Student: What surface does this antibody Fv cover on its target, an archaeal SCP2 domain-containing protein?

Tutor: It covers a hydrophobic helical patch and a neighbouring strand, bordered by lysines and arginines. All structures and outcomes here come from prediction, not measurement, and real binding may differ.

Student: The target sequence is: MMGELLEKLQAKAAVFNTRLADDEGFAKMVEGKDRTVAIVVIDGPTLIARLEDNSLTQFGEGDSTDADVVIKATNETILLLLKRELSPVKAYAKGELKVKASFRDLLMMKKFF

The starting design is: VH: QVQLQQSGPEVVKPGASVKMSCKASGYTFTSEDMHWVRQKPGQGLDWIGYINPKEGETDYDEKFKGKATLTSDTSTSTAYMELSSLRSEDTAVYYCARDFSVVTDDQLEDYWGQGTLVTVSS VL: DIVMTQSPDSLAVSLGERVTMNCKSSQSLYNVALDFDFLAWYQQKPGQSPKLLIYWASIRQSGVPDRFSGSGSGTDFTLTISSVQAEDVAVYYCQQVGDKYTFGGGTKLEIK

Structure prediction before any mutation:
Amino acid sequence: MMGELLEKLQAKAAVFNTRLADDEGFAKMVEGKDRTVAIVVIDGPTLIARLEDNSLTQFGEGDSTDADVVIKATNETILLLLKRELSPVKAYAKGELKVKASFRDLLMMKKFF
Amino acid sequence: QVQLQQSGPEVVKPGASVKMSCKASGYTFTSEDMHWVRQKPGQGLDWIGYINPKEGETDYDEKFKGKATLTSDTSTSTAYMELSSLRSEDTAVYYCARDFSVVTDDQLEDYWGQGTLVTVSS
Amino acid sequence: DIVMTQSPDSLAVSLGERVTMNCKSSQSLYNVALDFDFLAWYQQKPGQSPKLLIYWASIRQSGVPDRFSGSGSGTDFTLTISSVQAEDVAVYYCQQVGDKYTFGGGTKLEIK
Repeated sequence: MMGELLEKLQAKAAVFNTRLADDEGFAKMVEGKDRTVAIVVIDGPTLIARLEDNSLTQFGEGDSTDADVVIKATNETILLLLKRELSPVKAYAKGELKVKASFRDLLMMKKFF
Repeated sequence: QVQLQQSGPEVVKPGASVKMSCKASGYTFTSEDMHWVRQKPGQGLDWIGYINPKEGETDYDEKFKGKATLTSDTSTSTAYMELSSLRSEDTAVYYCARDFSVVTDDQLEDYWGQGTLVTVSS
Repeated sequence: DIVMTQSPDSLAVSLGERVTMNCKSSQSLYNVALDFDFLAWYQQKPGQSPKLLIYWASIRQSGVPDRFSGSGSGTDFTLTISSVQAEDVAVYYCQQVGDKYTFGGGTKLEIK
């Protein structure tokens, strides 16, 4: 389960970076941004990626202190979200998904999916 | 505790410019965008624009382009708005409001300044 | 640019009455990937700054009474107060937060 989660996250990061390269409008939205994204897996390690230099890094184990965007859920919940088998808003409303983010950063994240 | 303290009221003549301030405290100033909103007497809310204090990025509603200029000073945690070429119809209360963010362990944070009254009088 | 239209402009109701007010956007505010709408509702009481009630069209801000609810998706949104109280006298604004944070014209609620 953790191996599948990390694989899916790295695939999403790769798609995100491909879109940055292919879409000038999206690249301008991201230009000059410096953000730390943390995925706090309740039943696993915390995973960190950075948006910097118009590129999102791969996710690796790290510390969520001072992260700009924090997503917290169980491994299973995150997998269901990544597979689009669970609505993010419904999971948030039920308390199964916890989020720390500014609305402007959430707007940028809509391109991640 | 988060506070947005706005500068005091201004009375100015038509054609003048005014620069008002919004001093932030109780949070990391560069972590959130600052929005500005106009409310004319007895009327609704008009979004003016925002500034990102970290990167300096701004955007404006079309009708305020050329009218409003948003800046910030991270060393004093203060956002500024300058309004130029003022007319009587620019008489309004001007609010700063921190962009709200989702904090799942706490309430969503939504903070507004007290407003700055600008009166344009001949 | 996105235009936000609210209706009615005003209404007056008795205490305990159920009320609805409407907000329409000129463009869809729904995001398929995130499965929510970029729409917020604010309350502005006389002499006060606006206060957030509802975000993402339907999520109640913490501390907001259960009688307030938001519904709708895409271009059509509704704020409902199930049993109006005296302290609910205010102007209510919808706001799109998808691009350039446009407000609607407001709906004034009064108690008769």

How do we name residues?

Tutor: Numbering is sequential along each chain. Binder residues are marked heavy or light, and unmarked ones are the target's.

Student: Would ordering heavy Y50T give me a better binder?

Tutor: No, the prediction is an equivalent one. This CDR-H2 tyrosine lies against R104 and hydrogen-bonds to it. Threonine loses both interactions, so they seem dispensable. We keep the starting design.

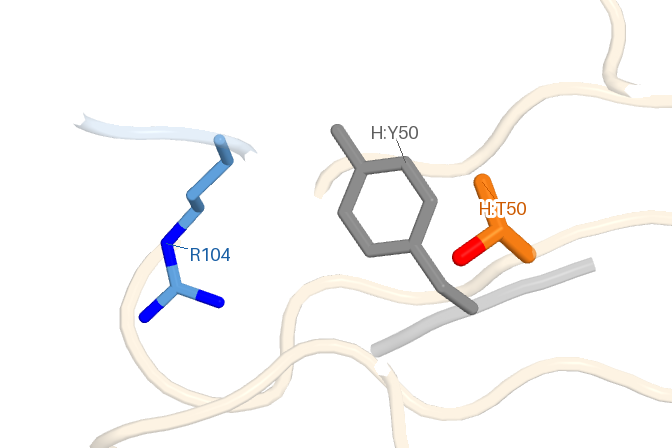
Heavy Y50T is shown by R104, with the old side chain gray, the new one orange and target residues blue. Each close-up shows one of several predicted models, with close polar atoms joined by dashes; the description keeps to bonds found in a majority of the models.

Student: Does heavy V103T compromise binding?

Tutor: No, it is predicted to match the start. In CDR-H3, valine only grazes V99, and the similarly sized threonine grazes V99 and K100. A few contacts appear elsewhere without clear benefit, so valine stays.

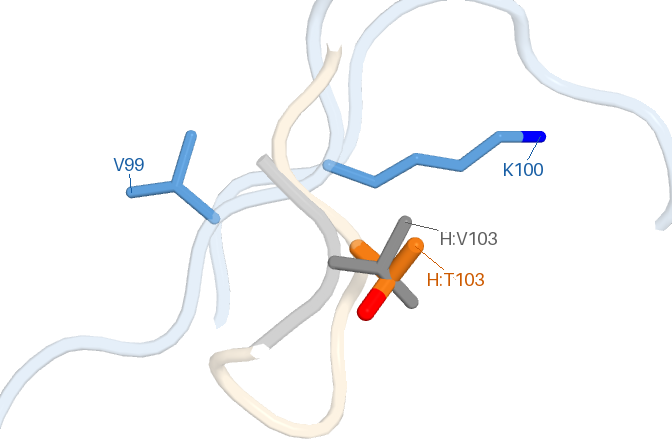
Heavy V103T is shown with V99 and K100.

Student: Should light A33E count as a downgrade?

Tutor: No, it is modelled as a lateral move. The CDR-L1 alanine rests on F113. Glutamate gives that up and only brushes R84 and K110, forming no salt bridge despite their opposite charge. We keep alanine.

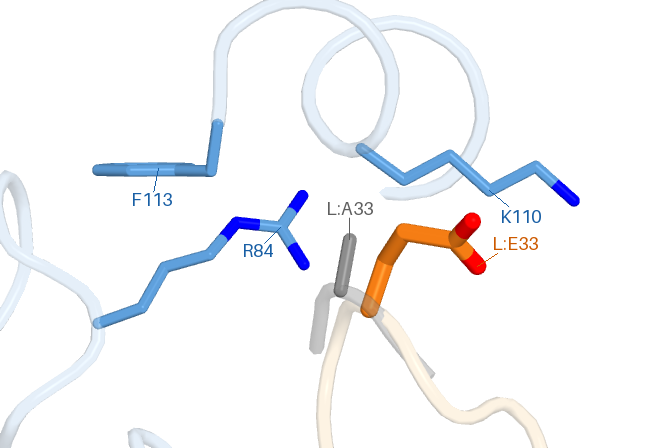
Light A33E is shown with R84, K110 and F113.

Student: Does heavy D106N leave binding intact?

Tutor: Yes, and predicted binding improves. The CDR-H3 aspartate has no lasting contact. Asparagine nestles against Y92 and K98 and hydrogen-bonds to the backbone of Y92, L97 and V99, while its own backbone bonds to Y92. Its amide can donate hydrogen bonds, unlike a carboxylate, which probably suits this site. This becomes the best design so far.

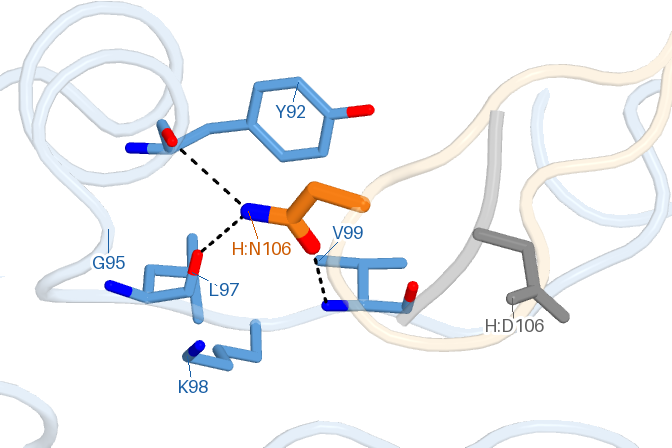
Heavy D106N is shown with Y92, G95, L97, K98 and V99, with the old binder laid onto the new pose.

Student: Does heavy F100I undermine what that design does well?

Tutor: No, it is predicted to build on it. Both residues touch F103 and share a backbone hydrogen bond with it. Nearby in CDR-H3, heavy D99 now engages R104 and heavy L108 reaches F103, though light F38 leaves F103. Perhaps the smaller side chain lets the loop settle. We carry it forward.

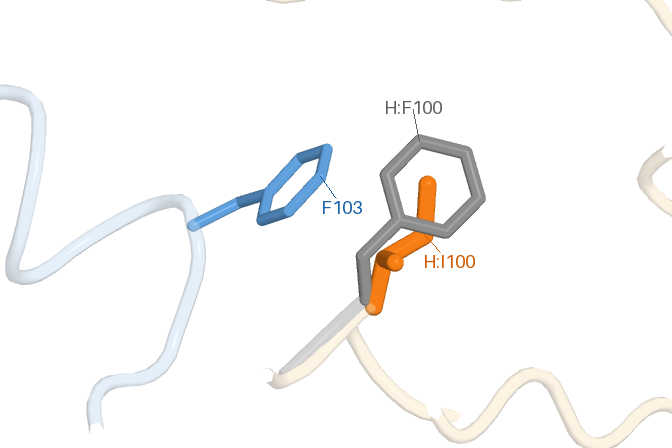
Heavy F100I is shown with F103.

Student: Would heavy E57P give me a better binder than I have now?

Tutor: No, an equivalent one is expected. Proline removes a CDR-H2 salt bridge to K33 and adds no contact, suggesting that this charge pair contributes little. Glutamate stays.

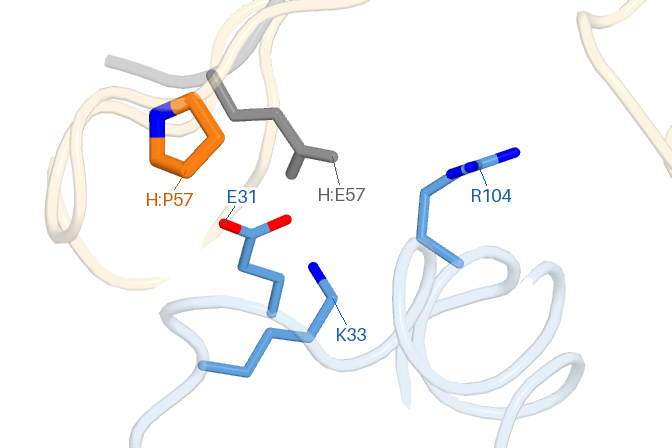
Heavy E57P is shown with E31, K33 and R104.

Student: Does light F38G compromise binding relative to the best design so far?

Tutor: Yes, the model says it does. This CDR-L1 ring lies against L107 and K110, and glycine reaches neither. The likely cost is lost nonpolar cover on the helix, so phenylalanine stays.

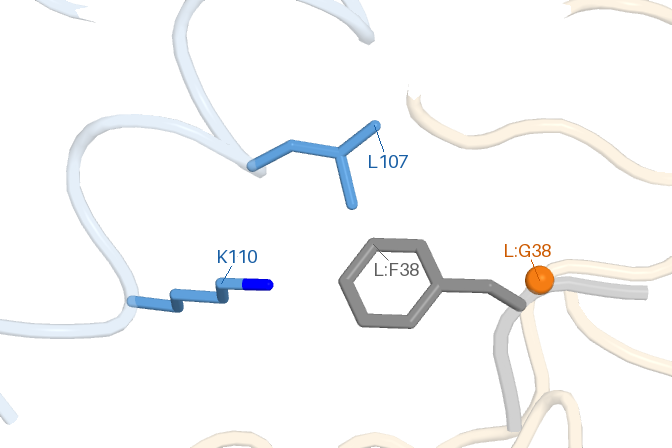
Light F38G is shown with L107 and K110.

Student: Is heavy T104E together with light L34Y a downgrade?

Tutor: No, a predicted upgrade. Heavy position 104 now sits clear of the target with either residue. In CDR-L1, tyrosine keeps leucine's contacts with K110 and F113 and adds L106. It also hydrogen-bonds to the backbone of L106 and K110, and its own backbone pairs with that of V89. A ring tipped with a hydroxyl plausibly suits this site, but this round cannot separate the changes. Both are carried forward.

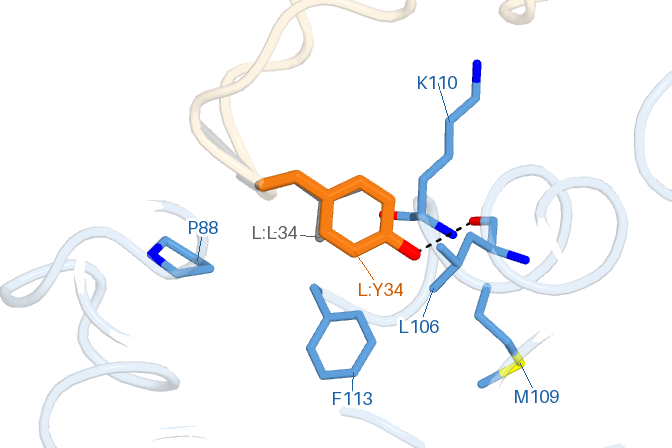
Light L34Y is shown with P88, L106, M109, K110 and F113.

Student: Do heavy N106S and light Y101F together leave binding intact?

Tutor: No, they severely impair predicted binding. Serine stays against Y92 but loses K98 and the hydrogen bonds to the target's backbone. In CDR-L3, phenylalanine touches R104 as tyrosine does. Elsewhere, heavy D105 loses its salt bridge to K98, while R104 gains salt bridges but loses a hydrogen bond. The shorter serine is a plausible cause, though neither change is tested alone. We keep neither.

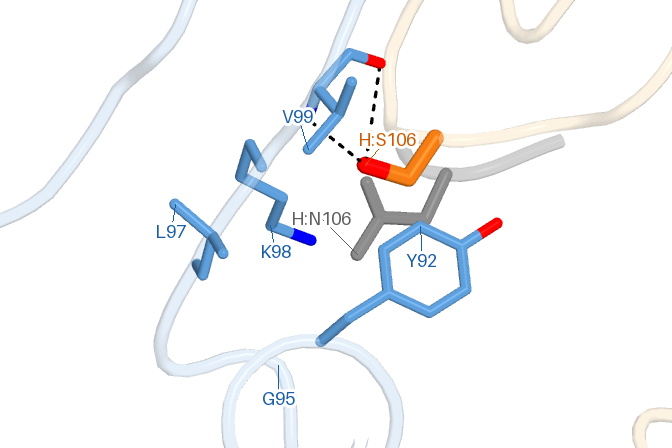
Heavy N106S is shown with Y92, G95, L97, K98 and V99.

Student: Does light Y34G with light F38R undermine the best design so far?

Tutor: Yes, in the prediction it does. Glycine retains only the backbone bond to V89, losing L106, K110 and F113. Arginine gives up L107 and brings positive charge close to K110. Either could hurt, and both rings stay.

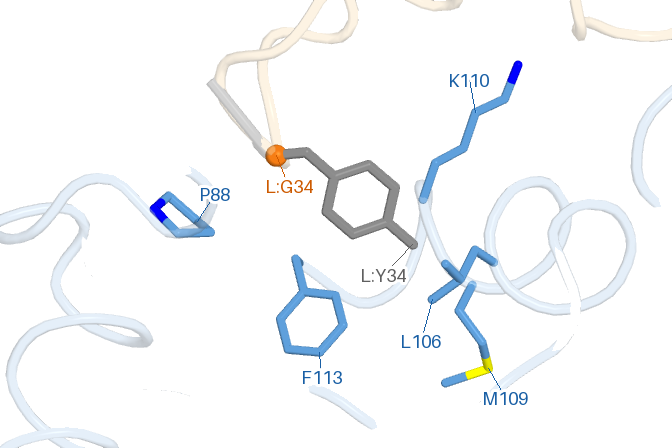
Light Y34G is shown with P88, L106, M109, K110 and F113.

Student: Would ordering heavy H35D get me a better binder?

Tutor: No, it is computed to be equivalent. The CDR-H1 histidine hardly meets R104, whereas aspartate forms a salt bridge with it, as heavy D33 and heavy D99 now do. However, heavy Y50 and heavy D99 lose hydrogen bonds, so the trade may cancel out. Histidine stays.

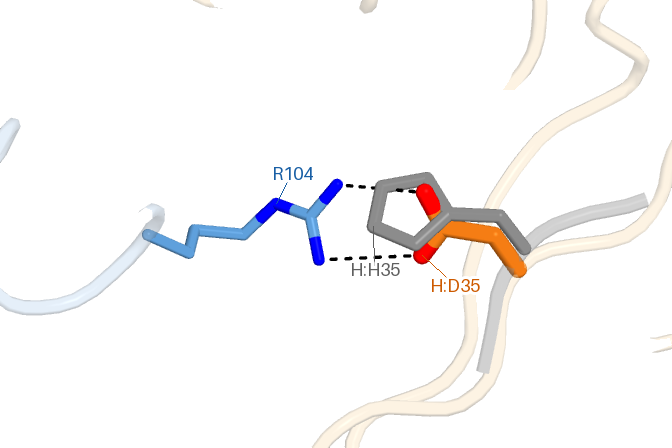
Heavy H35D is shown with R104.

Student: Does heavy Y50F with heavy I100L compromise binding?

Tutor: No, the pair is expected to match the best design so far. Phenylalanine stays against R104 but lacks the hydroxyl for tyrosine's hydrogen bond. Leucine reproduces isoleucine's contacts with F103. These conservative changes seem tolerated, but neither is adopted.

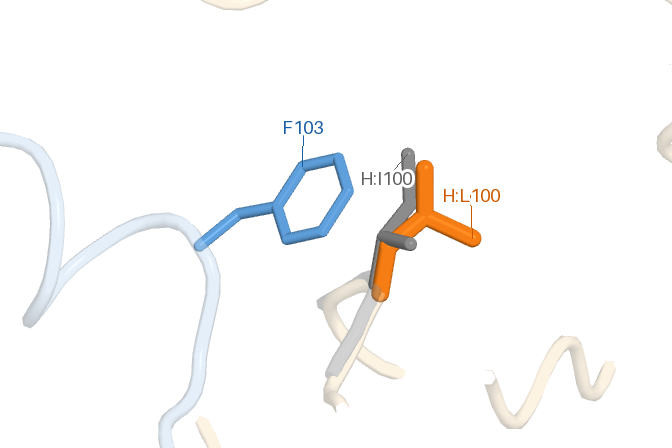
Heavy I100L is shown with F103.

Student: Should I consider heavy Y50K a downgrade?

Tutor: Yes, a predicted downgrade. Lysine loses tyrosine's contacts with R104, and heavy D99 and light Y101 stop lying against that arginine. Threonine also loses the direct contacts, at no apparent cost in the earlier background, so positive charge near R104 is the likelier problem. Tyrosine stays.

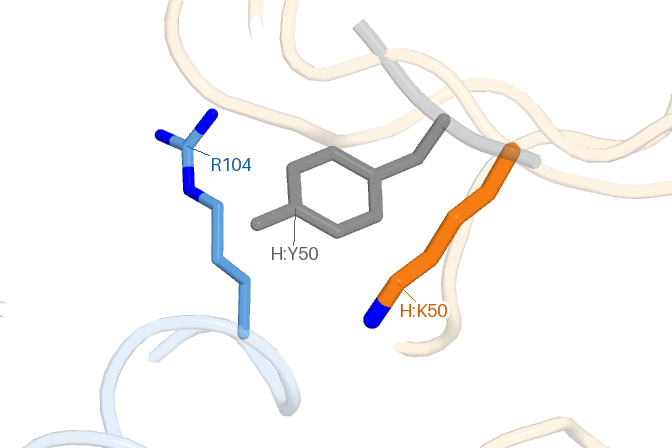
Heavy Y50K is shown with R104.

Student: Does light D35Y leave binding intact?

Tutor: No, modelled binding suffers. This CDR-L1 aspartate hydrogen-bonds to S87 and touches V89. Tyrosine lies against S87 and P88 but loses both that bond and V89. A small hydrogen-bond acceptor probably fits better, so aspartate stays.

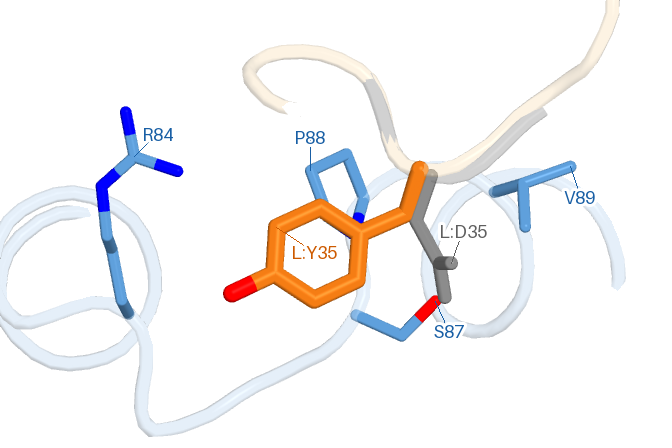
Light D35Y is shown with R84, S87, P88 and V89.

Student: Which design is best overall?

Tutor: The one carrying heavy D106N, heavy F100I, heavy T104E and light L34Y. It is predicted to bind far better than the start, with a confidently modelled interface.

Its sequence is: VH: QVQLQQSGPEVVKPGASVKMSCKASGYTFTSEDMHWVRQKPGQGLDWIGYINPKEGETDYDEKFKGKATLTSDTSTSTAYMELSSLRSEDTAVYYCARDISVVEDNQLEDYWGQGTLVTVSS VL: DIVMTQSPDSLAVSLGERVTMNCKSSQSLYNVAYDFDFLAWYQQKPGQSPKLLIYWASIRQSGVPDRFSGSGSGTDFTLTISSVQAEDVAVYYCQQVGDKYTFGGGTKLEIK

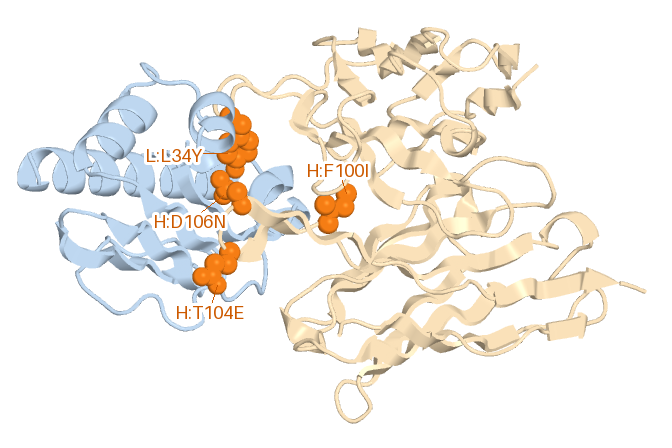
The whole final complex is shown with the target pale blue, the binder pale orange and side chains that differ from the start as orange spheres.

Student: So what does this target want from a binder?

Tutor: In CDR-H3, the predictions favor an amide at heavy 106, bonding to the backbone of Y92, L97 and V99, and a branched aliphatic residue at heavy 100, against F103. In CDR-L1, they favor a ring at light 38 over L107, a small acceptor at light 35 beside S87 and, probably, tyrosine at light 34 against L106, K110 and F113.

They argue against stripping away those rings, putting a bulky residue at light 35, or placing positive charge near R104 and possibly K110. Extra salt bridges to R104 bring no clear predicted gain, so they favor close fit and backbone hydrogen bonds over more charge pairs.